# Interface edits in a minibinder against monooxygenase YdhR

The target was the bacterial monooxygenase YdhR.

Target sequence: MKQLLVFEFPSTGPFGPEAEAAYADLADDIAGQEGLVWKVWTEDPQREVAGGVYLFADEASARAYVEKHTARLAGFGITDITATAYEVNEGLSRVDHALLER

Starting binder: GLSAEELAELAIEEAEKAEEEGEDEDLEEYFERIFDEVEVEEAEEVAEKLAEHAKRQKEFKMFLRYMAIRFYVNAKKESARELAEKILEKL

The two are predicted to dock like this:
């Protein structure tokens, strides 16, 4: 069953183009993550948060990623991470043009 | 205290140990200290040491790029900015 994963954590930066530079290698690594269909990187400088929304092909790959990524972010000094997983209503999502496959 | 070069060597040793043992390393503190201690004259050599290791350890490379950008953006002194710039040039 596909899983939508939402990560969010406090962040004072980098944002925007600086984040693109800072996370370039991380983004490349995430692109090869087992089970990942896609990721949308999210940020809100005004609220001082960053994160991502991910679609995973199955529950196991999503759980493995949560564990791996939370630990990796802690190594970057990023803590207070919220990671929430949701099942996807595929039928409704396709009506609204969701891309559920690579 | 320890020089920026000595701190870089320790950070690399810690990163290697963390990879072998599968533990998360606390490299951020080492990097804060490296950027605090580095002098302009040693920036090139320290950057070369760190970037060379990044070729062998993918997790270290991801971390090093992130830290270099963070310190470049937030640099309070020229030596820190110089080190960050040279790291990014070598990655």
């Amino acid at each position: 069953m596909k899983q939508l994963l939402v990560f969010e954590f406090p962040s004072t930066g980098p944002f925007g183009p600086e984040a693109e530079a800072a996370y370039a290698d991380l983004a490349d690594d995430i692109a090869g993550q087992e089970g990942l269909v896609w990721k949308v990187w999210t940020e809100d400088p005004q609220r001082e948060v960053a994160g991502g929304v991910y679609l995973f092909a199955d529950e196991a790959s999503a759980r493995a990623y949560v564990e791996k990524h939370t630990a990796r972010l802690a190594g970057f000094g990023i803590t207070d991470i919220t990671a929430t997983a949701y099942e996807v209503n595929e039928g409704l999502s396709r009506v609204d043009h969701a891309l559920l496959e690579r | 205290g320890l020089s920026a070069e000595e701190l870089a060597e320790l950070a690399i040793e810690e990163a290697e140990k963390a990879e072998e043992e599968g533990e998360d390393e606390d490299l951020e503190e080492y990097f804060e200290r490296i950027f605090d201690e580095v002098e302009v004259e040693e920036a090139e050599e320290v950057a070369e040491k760190l970037a060379e290791h990044a070729k062998r350890q993918k997790e270290f490379k991801m971390f090093l790029r992130y830290m270099a950008i963070r310190f470049y953006v937030n640099a309070k002194k020229e030596s820190a900015r110089e080190l960050a710039e040279k790291i990014l040039e070598k990655l």

All structures and binding effects described here were predicted by computation, and none was measured.

## Helix 4 and the loop around binder position 24

Step 1 combined Tyr66→Val and Val73→Asn, and versus the starting design the variant was predicted to be the weaker binder. Both positions lay on binder helix 4, where Tyr66 had rested against target Tyr23 and Phe76, and Val73 against target Glu18. The variant could not be placed reliably on the target. Losing the aromatic ring was a plausible cause, though the edits were not separated. The starting design remained the current lead.

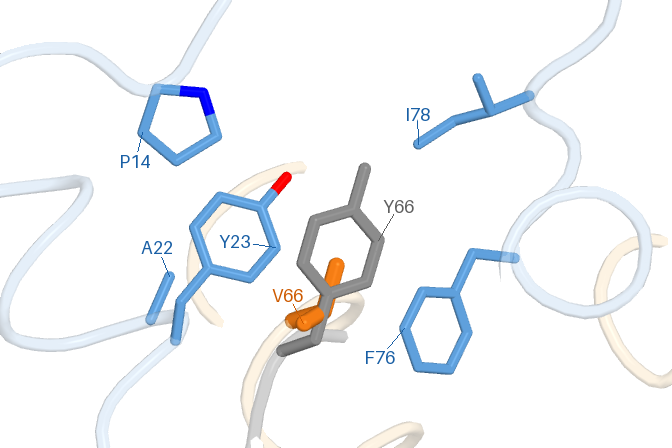
Tyr66→Val, with the old side chain in gray, the new one in orange, and target residues including Tyr23 and Phe76 in blue. Dashes in these pictures mark polar contacts in a single prediction; only those that persist from model to model count as bonds in the text.

In step 2, the variant with Asp24→Phe and Ile69→Val was modelled to bind far better, and it became the current lead. In the binder loop, Asp24 had leaned on target Ala71, whereas Phe24 only grazed target Gly75. On helix 4, Val69 kept isoleucine's contacts with target Ala21 and Ala22. A smaller side chain may have fitted those alanines more comfortably, but the contacts did not explain so large a gain.

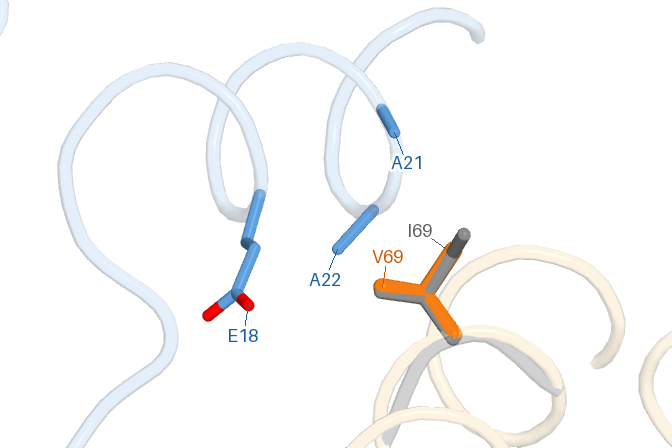
Ile69→Val beside target Glu18, Ala21 and Ala22.

For step 3, Arg65→Met with Tyr66→Ala, computed affinity was far lower than the current lead's. The pair removed both a salt bridge to target Asp25 and the ring that met target Tyr23 and Phe76. No dependable complex emerged, and either loss could have been responsible.

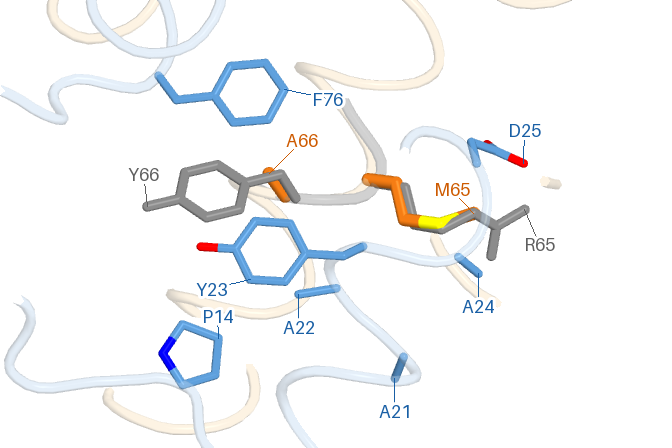
Arg65→Met and Tyr66→Ala laid onto the earlier design's pose, near target Tyr23, Asp25 and Phe76.

In step 4, Phe24→Ala left the binder about as sticky in the prediction. The faint touch on target Gly75 disappeared, and alanine found no lasting partner. This suggested that step 2 owed more to removing Asp24 or introducing Val69 than to the phenyl ring. The current lead kept Phe24.

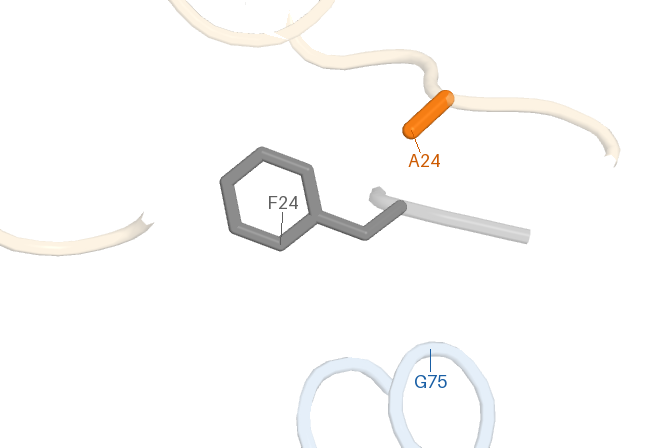
Phe24→Ala near target Gly75.

## The helix 4 face opposite target Asp25 and Phe76

The step 5 sequence, containing Arg65→Asn, was predicted to bind far more loosely. Asn65 still lay against target Asp25 and made a hydrogen bond to the backbone of target Ala21, but the salt bridge was gone. A short, neutral amide apparently could not replace arginine's reach and positive charge.

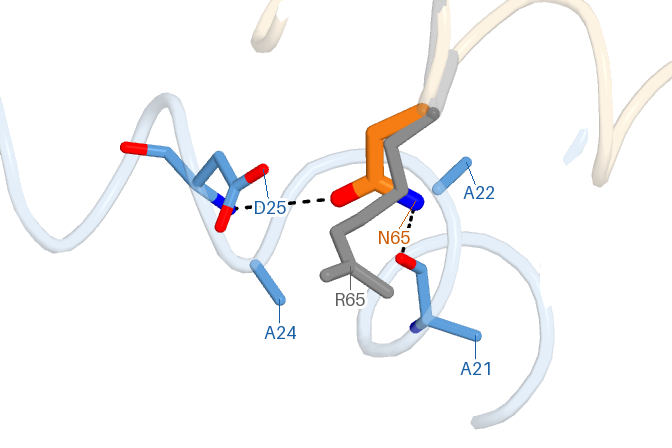
Arg65→Asn with target Ala21, Ala22, Ala24 and Asp25.

Step 6 paired Lys58→Asp with Tyr66→Met, giving what was expected to be a much weaker binder than the current lead. Lys58 had formed a salt bridge with target Asp29, which an aspartate would probably repel. Methionine kept position 66 hydrophobic but lacked a flat ring for the target's aromatic residues. With no trustworthy bound structure, both explanations remained inferences.

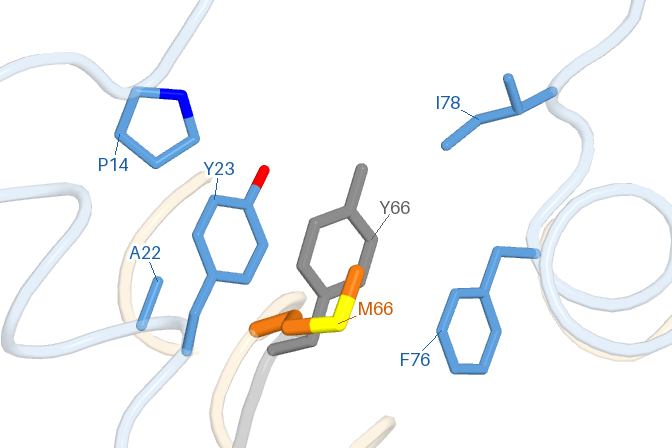
Tyr66→Met near target Pro14, Tyr23 and Phe76.

The Lys61→Ala variant of step 7 bound far worse in the model. Lys61 had lain along target Asp25 and paired with its charge, while alanine scarcely reached it. Together with step 5, this implied that the one target aspartate needed both binder Lys61 and Arg65.

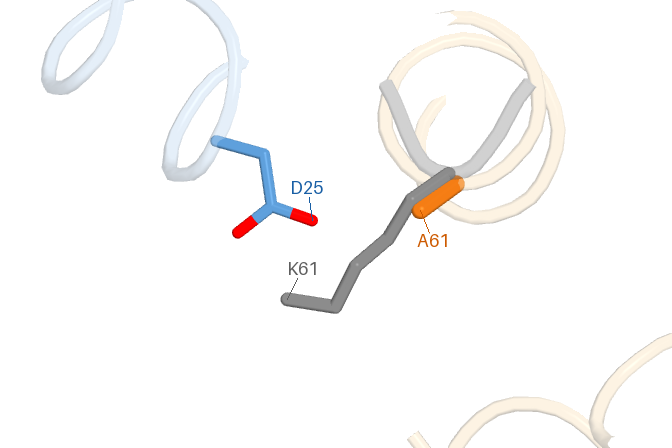
Lys61→Ala opposite target Asp25.

With Glu28→Phe and Arg65→Phe in step 8, predicted affinity was far lower. Glu28, on binder helix 2, had only brushed target Phe76 and Gly77. The variant's placement was uncertain, but phenylalanine could not supply the salt bridge from position 65 to target Asp25, a loss that may have been sufficient alone.

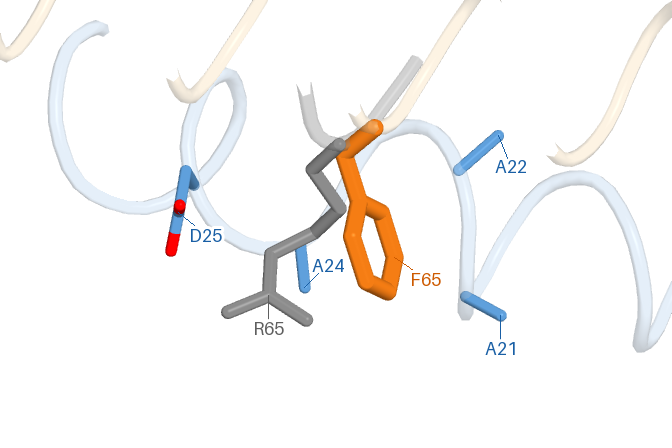
Arg65→Phe beside target Ala21, Ala22, Ala24 and Asp25.

In step 9, Tyr66→Phe made little difference to the binder's computed stickiness. Phe66 met target Tyr23 and Phe76 just as tyrosine had, suggesting that the ring did the work and the hydroxyl was dispensable. Tyr66 stayed in the current lead.

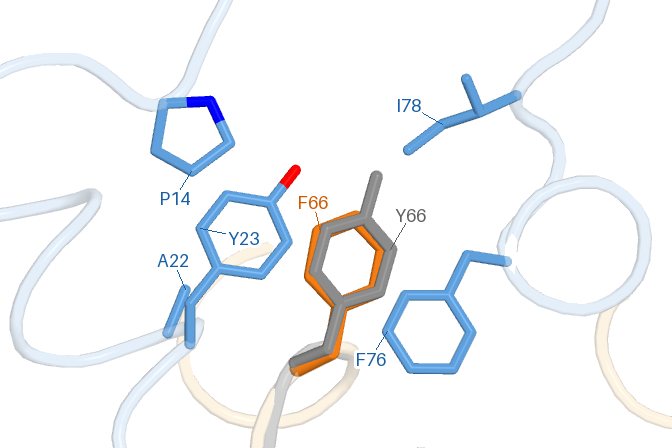
Tyr66→Phe among target residues including Tyr23 and Phe76.

The step 10 sequence carried Lys61→Tyr and Arg65→Asn and was modelled to bind much more loosely. It had no well-defined position on the target. Both positive partners of target Asp25 had become neutral, and side chains able to donate hydrogen bonds seemed insufficient substitutes.

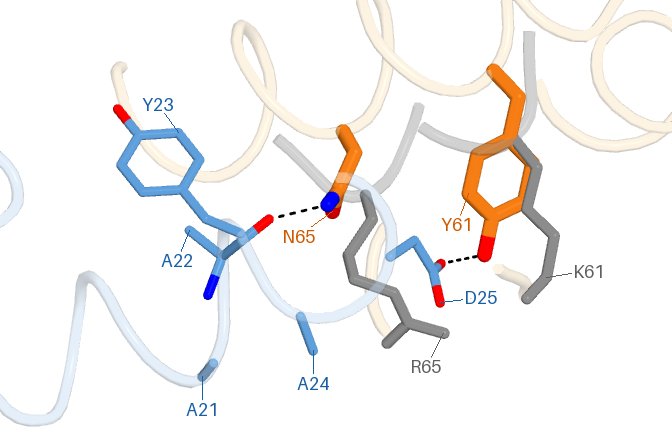
Lys61→Tyr and Arg65→Asn facing target residues Ala21 through Asp25.

Step 11 introduced Glu23→Phe and Met62→Ala, and the variant was predicted to be by far the weaker binder. Binder loop residue Glu23 had made no persistent contact, whereas Met62 had stretched across target Asp25, Leu26 and Asp29. Lost methionine packing was the likelier cause, although the edits were not isolated and the complex was unresolved. The step 2 design was still the current lead.

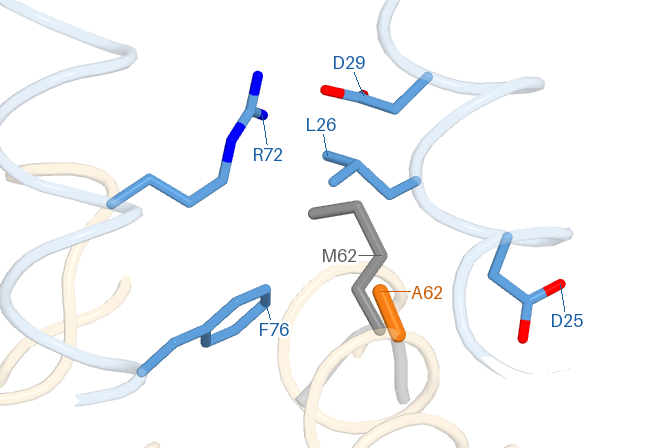
Met62→Ala near target Asp25, Leu26, Asp29 and Phe76.

## Around target Gly75, Asp29 and Glu18

In step 12, the Phe63→Val variant was computed to bind better and became the current lead. Valine preserved this helix 4 position's contacts with target Gly75 and Phe76. Meanwhile, binder Glu28 gained a backbone-to-backbone hydrogen bond with target Gly75 and settled against target Phe76 and Gly77. Trimming the bulky ring may have let helix 2 approach more closely.

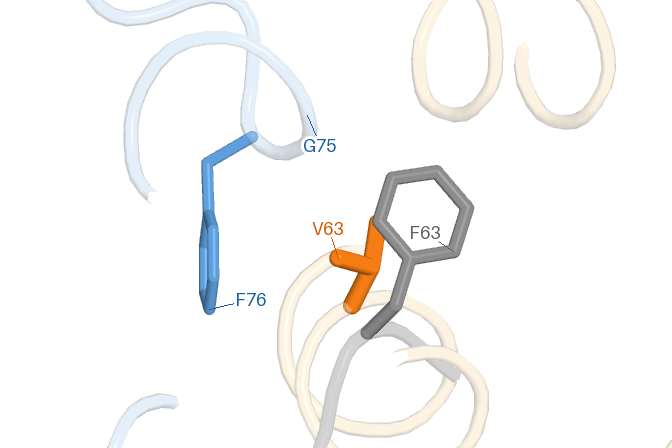
Phe63→Val beside target Gly75 and Phe76.

For Glu25→Pro in step 13, predicted affinity was higher, and the edit was carried forward. This loop position merely exchanged a light touch on target Ala74 for one on Gly75. However, binder Phe24 now nestled against target Arg72 and Phe76, while binder Val63 lost its contact with Gly75. Proline restricts the backbone and may have held the loop in a shape that presented Phe24 better.

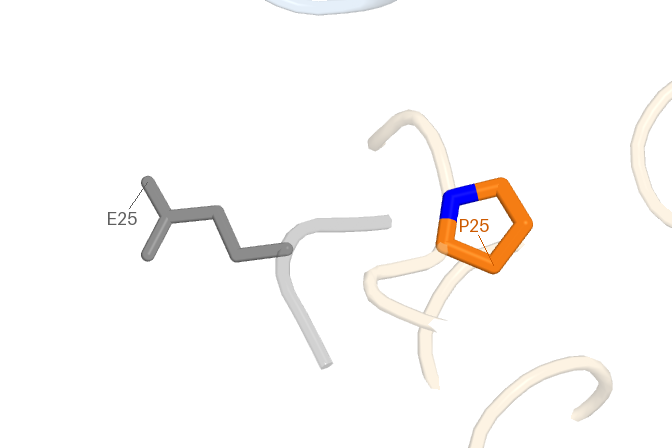
Glu25→Pro with the old binder laid onto the new pose and no target residue close enough to be drawn.

In step 14, Lys58→Tyr and Met62→Gln rendered the binder less sticky in the model. Tyr58 contacted target Asp25 and Asp29 and hydrogen-bonded to the Asp25 backbone. Gln62 retained methionine's neighbours and added a hydrogen bond to target Asp29. These new bonds apparently did not repay the loss of a salt bridge and a hydrophobic side chain, and neither edit was kept.

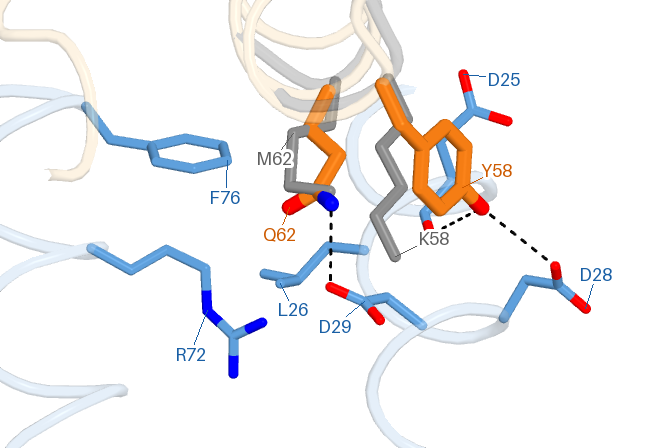
Lys58→Tyr and Met62→Gln near target Asp25, Leu26, Asp29 and Phe76.

The step 15 sequence, containing Asp26→Asn and Met67→Tyr, was expected to bind with roughly unchanged tightness. Loop position 26 skimmed target Ala74 and Gly75 as before. On helix 4, Met67 had lacked a stable partner, but Tyr67 lay against target Phe76 and hydrogen-bonded to its backbone. Binder Leu27 gained a backbone hydrogen bond with target Gly75, while binder Glu28 lost its packing against Phe76. The changes may have offset one another, and the current lead stood.

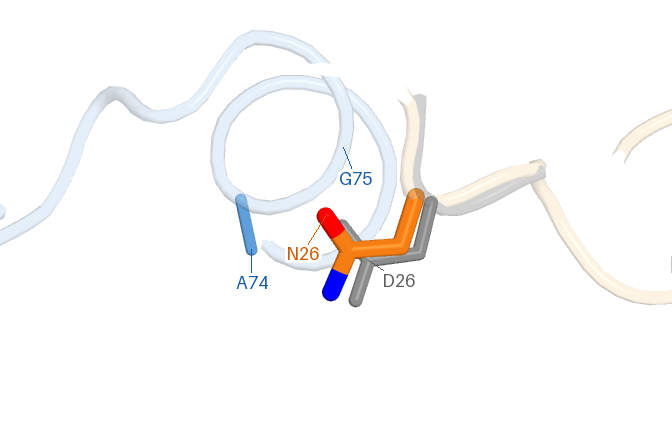
Asp26→Asn next to target Ala74 and Gly75.

Step 16 combined Asp26→Asn with Val73→Asn, and versus the current lead this was predicted to be the stronger binder. Asn26 still only brushed target Ala74 and Gly75, and Asn73 stayed against target Glu18. Binder Asn74 gained a hydrogen bond to Glu18, and binder Tyr66 reached target Pro14. A polar amide may have suited the glutamate better than valine did, which would point to Tyr66→Val as the problem in step 1. Neither asparagine was tested alone, and both were kept.

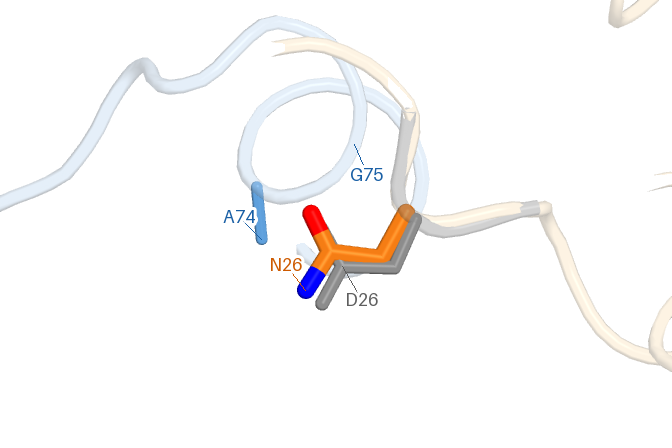
Asp26→Asn with target Ala74 and Gly75.

## The whole interface

The step 16 design ranked best overall and was predicted to bind far better than the start. It carried Asp24→Phe, Glu25→Pro, Asp26→Asn, Phe63→Val, Ile69→Val and Val73→Asn.

Final binder: GLSAEELAELAIEEAEKAEEEGEFPNLEEYFERIFDEVEVEEAEEVAEKLAEHAKRQKEFKMVLRYMAVRFYNNAKKESARELAEKILEKL

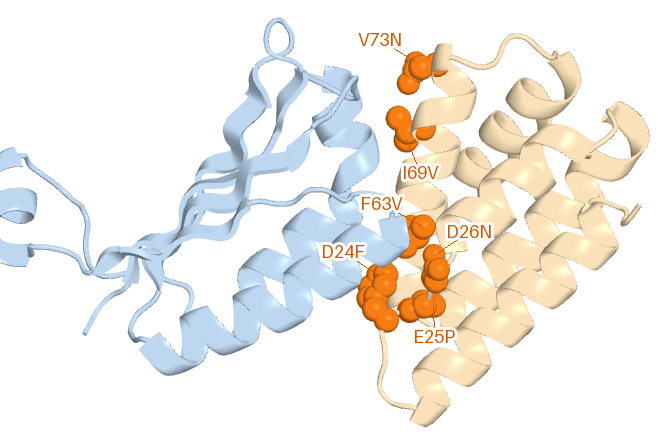
The final complex, with the target in pale blue, the binder in pale orange, and side chains that differ from the start as orange spheres.

The predictions favored an interface carried by binder helix 4. It had long, positive side chains at 61 and 65 for target Asp25, and an aromatic ring at 66 for target Tyr23 and Phe76. Binder Lys58 opposite target Asp29 and Met62 over target Leu26 also appeared worth keeping, though both were edited only in pairs.

Around that core, the predictions favored a compact valine at binder position 63 and proline at 25. Val69, Asn73 and neutral residues at 24 and 26 belonged to favorable pairs, with their individual shares unknown. The edits to avoid were those that neutralized or reversed the charges facing the target's aspartates, or removed the ring at 66. Where a hydrogen bond replaced one of those salt bridges, predicted binding still fell.